# Mutations in a nanobody directed at a DUF3077 domain-containing protein

Target, a DUF3077 domain-containing protein: MFEKRSQPPSTFEVAATMAAIESLHGTLSMARALVVTGRAIDLAGLDREAARLCAAVACLPGDSGRALLDPLQTLTREVDLLTGCMPRP

Starting nanobody, numbered sequentially along the chain: QVQLQESGGGLVQPGGSLRLSCAASGSIERFLSMGWYRQAPGKQRELVAAILRGGGTDYADSVKGRFTISRDNAKNTVYLQMNSLKPEDTAVYYCTAIDTDANDIYWGQGTQVTVSS

A model of the two together, with the target as the first chain:
């Protein structure tokens, strides 16, 4: 049994946040492909999910969130592209 | 370097309202997101509300239906409208911005909100 202090939660949180960004990006890319082919997709809450991830990155301690800024920007650009393909309410 | 300045905090009775403002020293249109966080004495900092460049928002469960985040790009300002305030909303409120062009995250100095009789 190690007496060495456990790694701070920030390392796990960074990896979990990155995984969440990648997962949502994959979902959005697939959804955009379906919308382009004329399929009706319920995209409610996409902006909320993206805003939640932005907030999570900002709350990461120290500089640890900096590595996630490029993936985060790519994600939000996909949200913008997808909403631009949808009829407006 | 962009600077964020919060204002609008103060002392208010339970059930009252306050509007916080966060003025940026430069254009906010290019920021990926802006948001509000709060930290009460002896507690960890928590998200209150976030808003994306495209308008998407997210709120902490504890403030949903009572608080509204909004932005005014012409004034380079983000707002937090706080209604139906409760003593547990007492905290220092911080404004944040994510600037992917500069690869940086900005924080304001904070503004005190106190909800007490």
């Amino acid at each position: 049994m190690f007496e060495k202090r456990s790694q701070p939660p920030s390392t796990f949180e960074v990896a979990a946040t990155m995984a969440a960004i990648e997962s949502l990006h994959g979902t959005l890319s697939m959804a955009r492909a379906l919308v382009v082919t004329g399929r009706a997709i319920d995209l409610a809450g996409l902006d909320r999910e993206a805003a939640r991830l932005c907030a999570a990155v900002a709350c990461l301690p120290g500089d640890s969130g900096r590595a996630l800024l490029d993936p985060l920007q790519t994600l939000t650009r996909e949200v913008d592209l997808l909403t631009g393909c949808m009829p407006r309410p | 370097q962009v600077q964020l300045q919060e204002s609008g905090g103060g002392l208010v009775q339970p059930g009252g309202s306050l509007r916080l403002s966060c003025a940026a020293s430069g254009s906010i249109e290019r920021f990926l997101s802006m948001g509000w966080y709060r930290q009460a004495p002896g507690k960890q900092r928590e998200l209150v509300a976030a808003i994306l460049r495209g308008g998407g928002t997210d709120y902490a469960d504890s403030v949903k239906g009572r608080f509204t985040i909004s932005r005014d790009n012409a004034k380079n300002t983000v707002y937090l409208q706080m209604n139906s305030l409760k003593p547990e909303d007492t905290a220092v409120y911080y404004c944040t911005a994510i600037d992917t062009d500069a690869n940086d995250i900005y924080w304001g100095q904070g503004t005190q909100v106190t909800v007490s009789s």

All structures and binding outcomes described here were predicted by computation rather than measured.

## G54->L + G56->R + D58->T

This CDR2 mutant ranked lower than the starting design, which remained the current lead. Binder G54 had only grazed target D80, and binder G56 target D47 and A51, whereas binder D58 had packed against target R48, A51 and R52. The mutant could not be placed reliably. Bulk replacing the glycines or the loss of an acid beside arginines could each have been responsible.

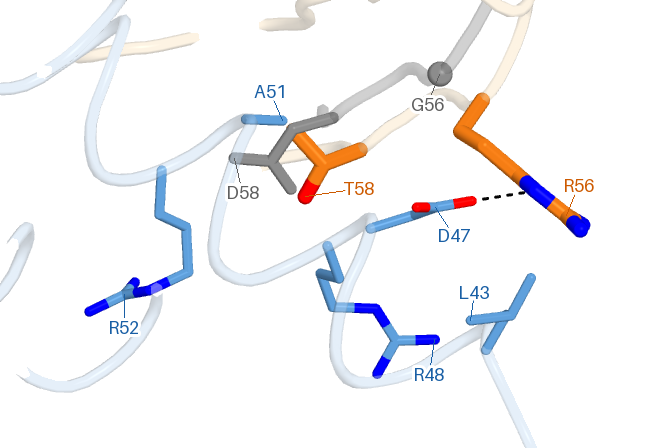
Binder D58->T and G56->R near target D47, R48, A51 and R52, with old side chains gray, new ones orange and target residues blue. Each close-up shows one of several predicted models, with close polar atoms joined by dashes; the discussion ignores those that don't recur across predictions.

## T57->L + N103->V

Predicted affinity decreased with this pair, and it was discarded. In CDR2, T57 had lain at the fringe of target R48 and A51. In CDR3, N103 had packed on target R66 and hydrogen-bonded to it through the binder backbone. Valine retains that backbone, and without a dependable model of the complex the cause stayed unclear.

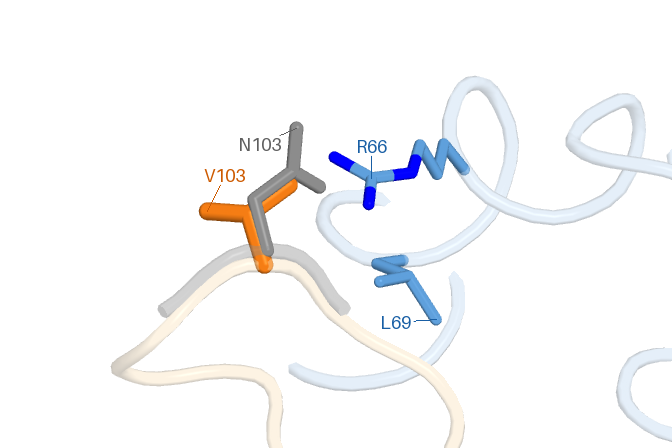
Binder N103->V with target R66 and L69.

## G54->Q + D104->E

These mutations left the ranking essentially unchanged and were not kept. Binder Q54 reached further than glycine, packing on target V79 and hydrogen-bonding to target D80. In CDR3, E104 preserved the salt bridge that aspartate had made with target R66. Both side chains appeared to be accommodated, although the added contacts brought no net benefit.

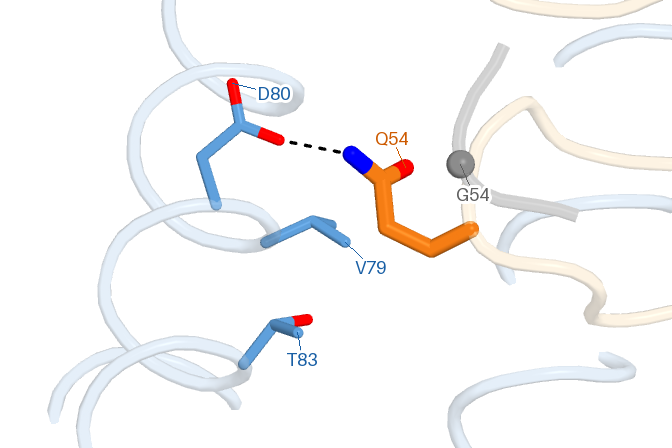
Binder G54->Q with target V79, D80 and T83.

## S33->R + T100->M

The mutant ranked far lower than the current lead. Serine 33 in CDR1 had rested against target C54, while T100 in CDR3 had packed on target L69 and Q73 and hydrogen-bonded to the latter. No credible binding arrangement emerged. Both replacements were much longer, so crowding at either site was plausible.

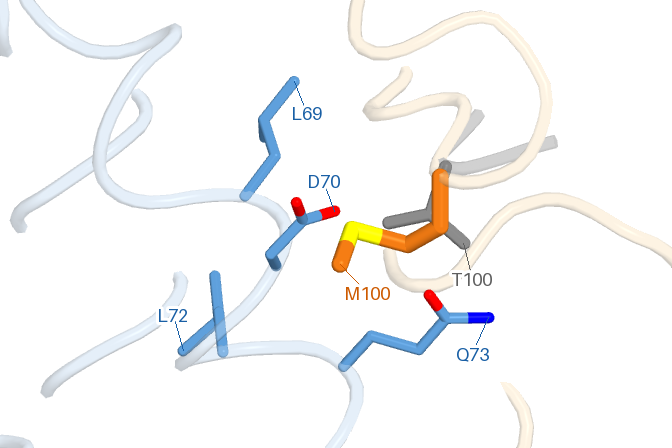
Binder T100->M with target L69, D70, L72 and Q73.

## F31->L + T100->V + N103->K

Predicted affinity stayed about level, and the current lead was retained. Position 31 of CDR1 made no persistent contact as either residue. Binder V100, lacking a hydroxyl, still packed on target Q73 but lost the hydrogen bond and the contact with target L69. Binder K103 kept the backbone bond to target R66 and added a salt bridge with target D70, so gains and losses may have cancelled.

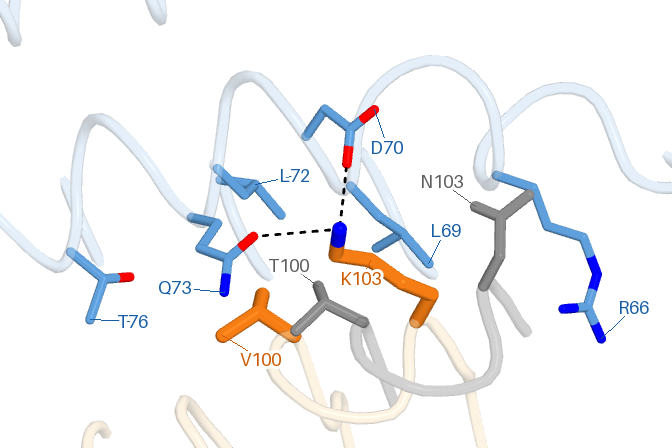
Binder N103->K and T100->V near target R66, L69, D70 and Q73.

## R30->I + D101->P

The modelled interface was neither better nor worse, and the pair was set aside. Neither arginine nor isoleucine at CDR1 position 30 engaged the target consistently, and P101 in CDR3 gave up only a marginal contact with target Q73. Both positions seemed peripheral.

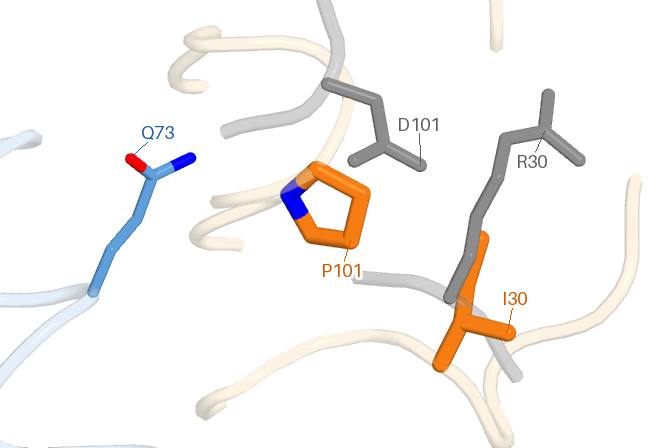
Binder D101->P and R30->I with target Q73.

## G56->D + D104->I

Predicted affinity decreased sharply relative to the current lead, and the position of the nanobody became uncertain. Isoleucine could not reproduce the salt bridge between binder D104 and target R66. Aspartate at binder position 56 also introduced negative charge where glycine had approached target D47. Either change could have accounted for the decline.

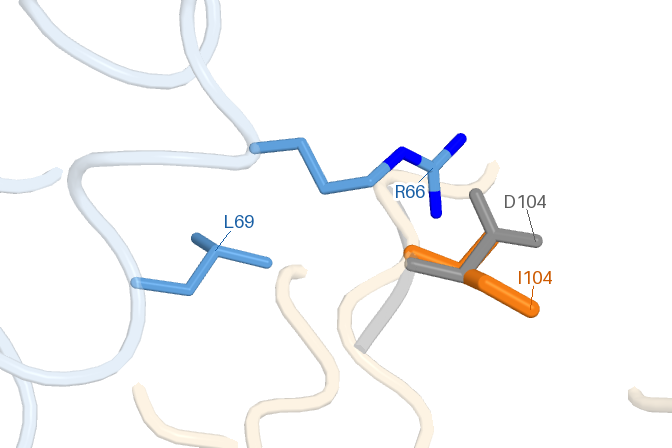
Binder D104->I with target R66 and L69, the mutant superimposed on the earlier design's pose.

## T100->L + D104->E

This combination ranked lower and was rejected. It yielded no trustworthy complex, so the fate of the earlier contacts with target R66, L69 and Q73 was unknown. Because binder E104 had already been tolerated alongside Q54, suspicion fell on L100, which replaced a small hydrogen-bonding side chain with a larger nonpolar one.

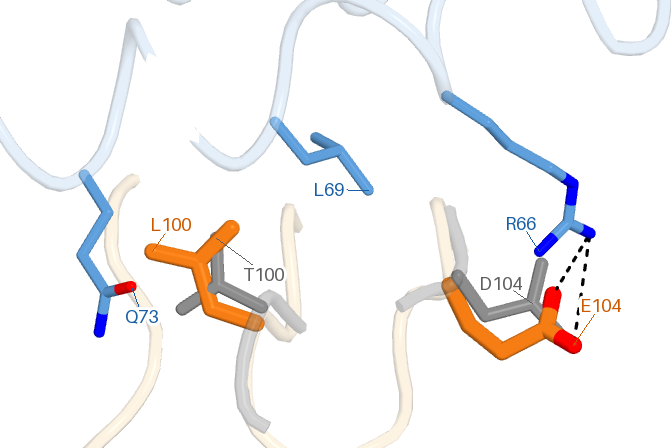
Binder T100->L and D104->E with target R66, L69 and Q73.

## L52->I + T100->S

The modelled interface improved, and this mutant became the current lead. In CDR2, I52 covered the same small target residues as leucine had: A50, A51 and C54. Binder S100 packed on target Q73 but lacked the threonine's hydrogen bond and its contact with target L69, and binder L32 lost touch with target C54. The contacts therefore did not explain the gain, and neither mutation could be credited alone.

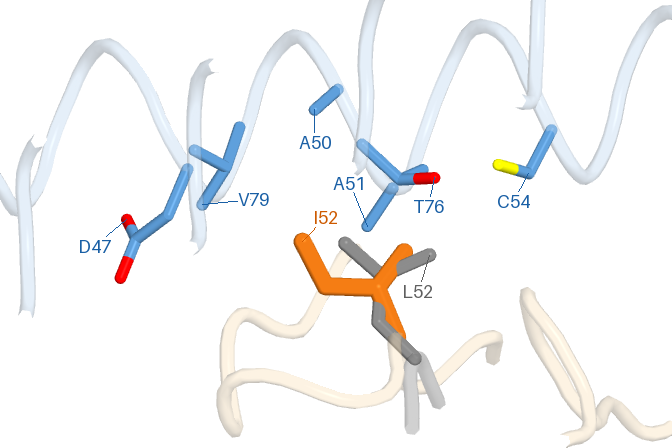
Binder L52->I near target D47, A50, A51 and C54.

## L32->I + I98->L + D104->E

Predicted affinity increased, and all three mutations were carried forward. In CDR1, I32 added target L69 and T76 to the leucine's contacts with L72 and Q73. In CDR3, L98 kept target C54 and A58 and also reached L69, while E104 maintained the salt bridge with target R66.

Elsewhere, binder S100 gained packing on target L69 and a hydrogen bond to D70, and framework W107 met target A58. Binder N103 lost its backbone bond to target R66, and binder I105 left target A58. Closer hydrophobic packing around target L69 was a plausible source of the net gain.

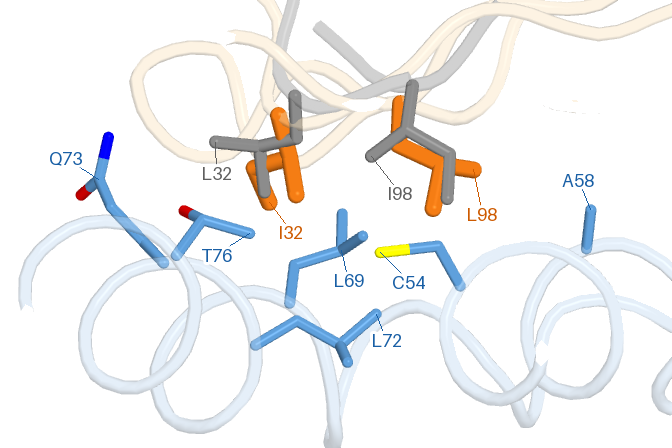
Binder L32->I and I98->L with target C54, A58, L69, L72, Q73 and T76.

## D58->T + L98->F

The mutant ranked lower, leaving the current lead in place. Binder F98 extended the leucine's contacts to target V57 and L72. Binder T58 still touched target A51 and R52, but lost the packing on R48 and the salt bridge that D58 made with R52 in the lead. Removing that charge may have outweighed the broader packing, although the aromatic ring could itself have fitted poorly.

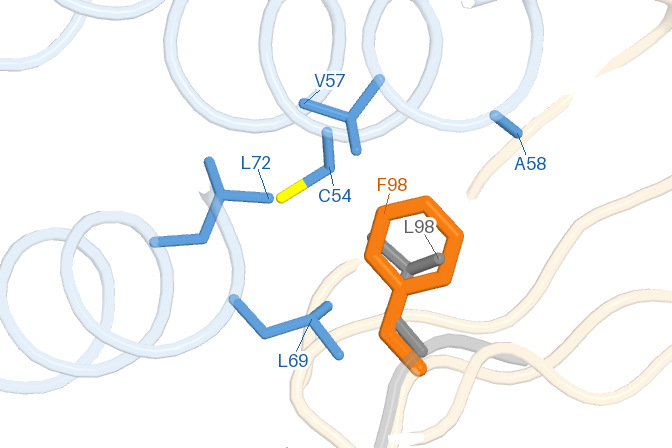
Binder L98->F with target C54, V57, A58, L69 and L72.

## D99->F + S100->E

With these CDR3 mutations the modelled interface deteriorated greatly, and they were dropped. Binder D99 had skimmed target L69, and F99 found no stable partner. Binder E100 retained packing on target Q73, but lost the serine's contact with L69 and its hydrogen bonds to D70 and Q73.

Binder I32 also separated from target L69 and L72, and binder L98 from target C54, although binder I105 regained target A58. Repulsion between the new glutamate and target D70 may have disturbed the neighboring hydrophobic patch.

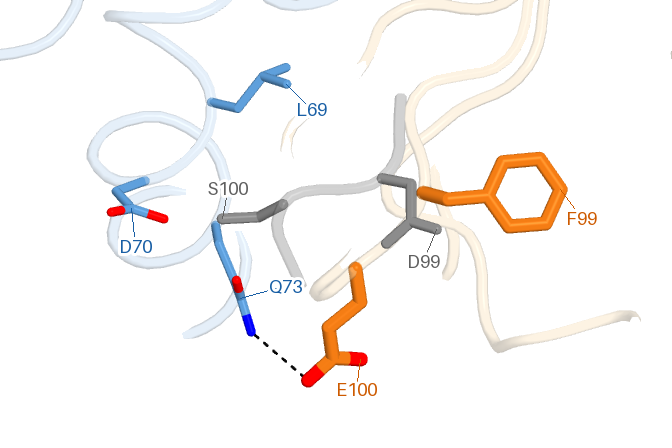
Binder S100->E and D99->F with target L69, D70 and Q73.

## G54->N + T57->A

This CDR2 pair ranked higher and was adopted as the current lead. Where glycine had hardly reached target D80, binder N54 hydrogen-bonded to target D47 and T83 and packed on V79 and T83. Binder A57, like threonine, stayed at the margin of target R48 and A51.

Binder R53 gained hydrogen bonds to target Q73 and T76, while binder S100 lost its bond to Q73, and binder I52 exchanged target C54 for D47. The short amide of N54 seemed well suited to bridging target helices, though its effect was not separated from that of A57.

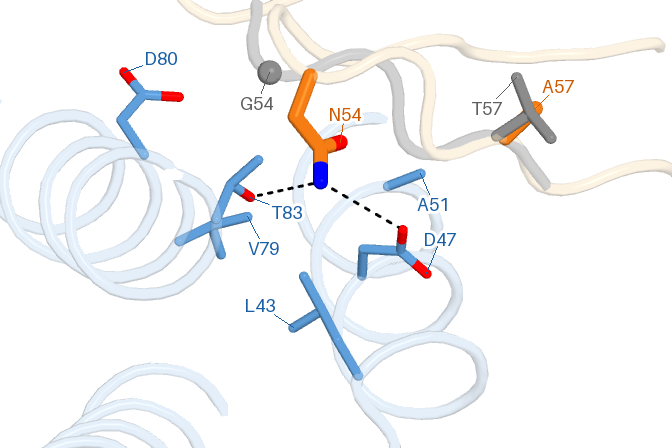
Binder G54->N and T57->A near target D47, A51, V79, D80 and T83.

## S33->R + R53->N + G56->H

A large decrease in predicted affinity followed, and the current lead stood. No reliable placement was obtained. Binder R53 had hydrogen-bonded to target Q73 and T76 and formed a salt bridge with D80, a network that a short, neutral asparagine was unlikely to sustain. Binder R33 and H56 also added bulk where small residues had faced target C54 and the D47 and A51 surface, respectively.

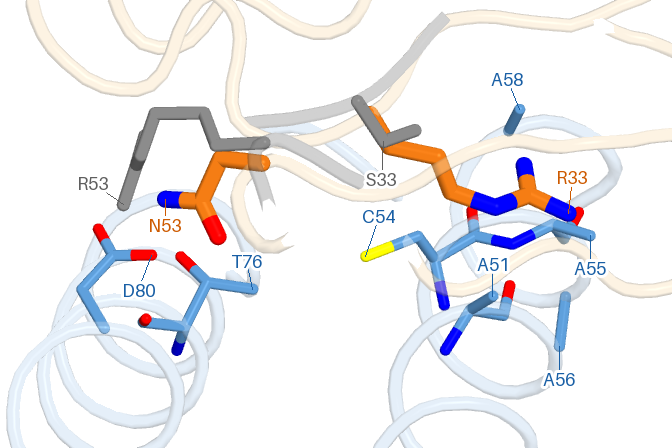
Binder S33->R and R53->N near target C54, T76 and D80, the mutant superimposed on the earlier design's pose.

## A50->W + D58->L

The modelled interface deteriorated, so neither CDR2 mutation was kept. Binder A50 had only brushed target A51 and A55, whereas W50 packed on target C54, A55 and A58. However, framework Y37 lost target A58, binder R53 its bond to target T76, and binder N54 its contact with target V79, suggesting that the tryptophan displaced the nanobody. Binder L58, like threonine earlier, touched target A51 and R52 but forfeited the R48 contact and the R52 salt bridge.

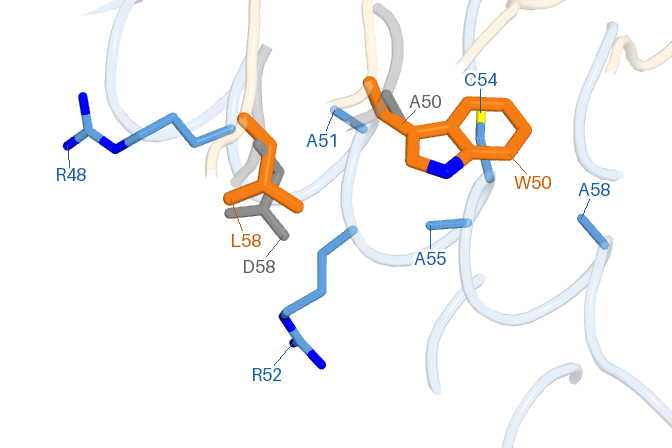
Binder D58->L and A50->W with target R48, A51, R52, C54, A55 and A58.

## S100->N + N103->S

The mutant ranked about level with the current lead and did not replace it. Binder N100 kept the serine's contacts with target L69, D70 and Q73, adding packing on D70 and a hydrogen bond to its backbone. Binder position 103 stayed marginal to target R66 and L69. Binder R53 lost its bond to target Q73, which may have offset the gain.

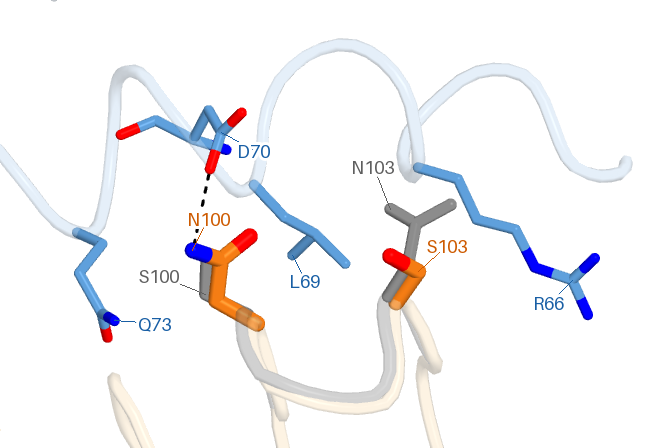
Binder S100->N and N103->S with target R66, L69, D70 and Q73.

## The final design

The best design carried L32->I + L52->I + G54->N + T57->A + I98->L + T100->S + D104->E. It ranked far higher than the starting nanobody, and its interface was predicted with confidence.

Final sequence: QVQLQESGGGLVQPGGSLRLSCAASGSIERFISMGWYRQAPGKQRELVAAIIRNGGADYADSVKGRFTISRDNAKNTVYLQMNSLKPEDTAVYYCTALDSDANEIYWGQGTQVTVSS

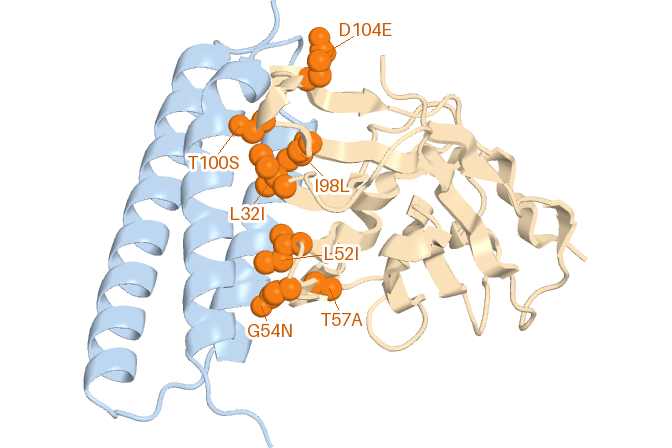
The whole final complex, with the target pale blue, the binder pale orange and side chains differing from the start as orange spheres.

## What the predictions favored for this target

The predictions favored medium-sized aliphatic side chains on the target's helical face: binder I32, L98 and I105 around target L69, and binder I52 over target A50 and A51. Framework Y37, L47 and W107 covered target A55, A58 and C59 between them, with Y37 bonding to the A55 backbone.

Around this core, the preferred designs had acids at binder positions 58 and 104, facing target R52 and R66, and arginine at 53, facing target D80. They also had asparagine at 54, linking target D47 and T83, and a small, neutral polar residue at 100, serine or asparagine, beside target D70.

The results argued against enlarging binder S33, A50 or G56, placing leucine, methionine or glutamate at 100, and removing the charges at 53, 58 or 104. Each of these changes was tested only in combination, so individual blame remained an inference. Added contacts alone did not ensure higher predicted affinity.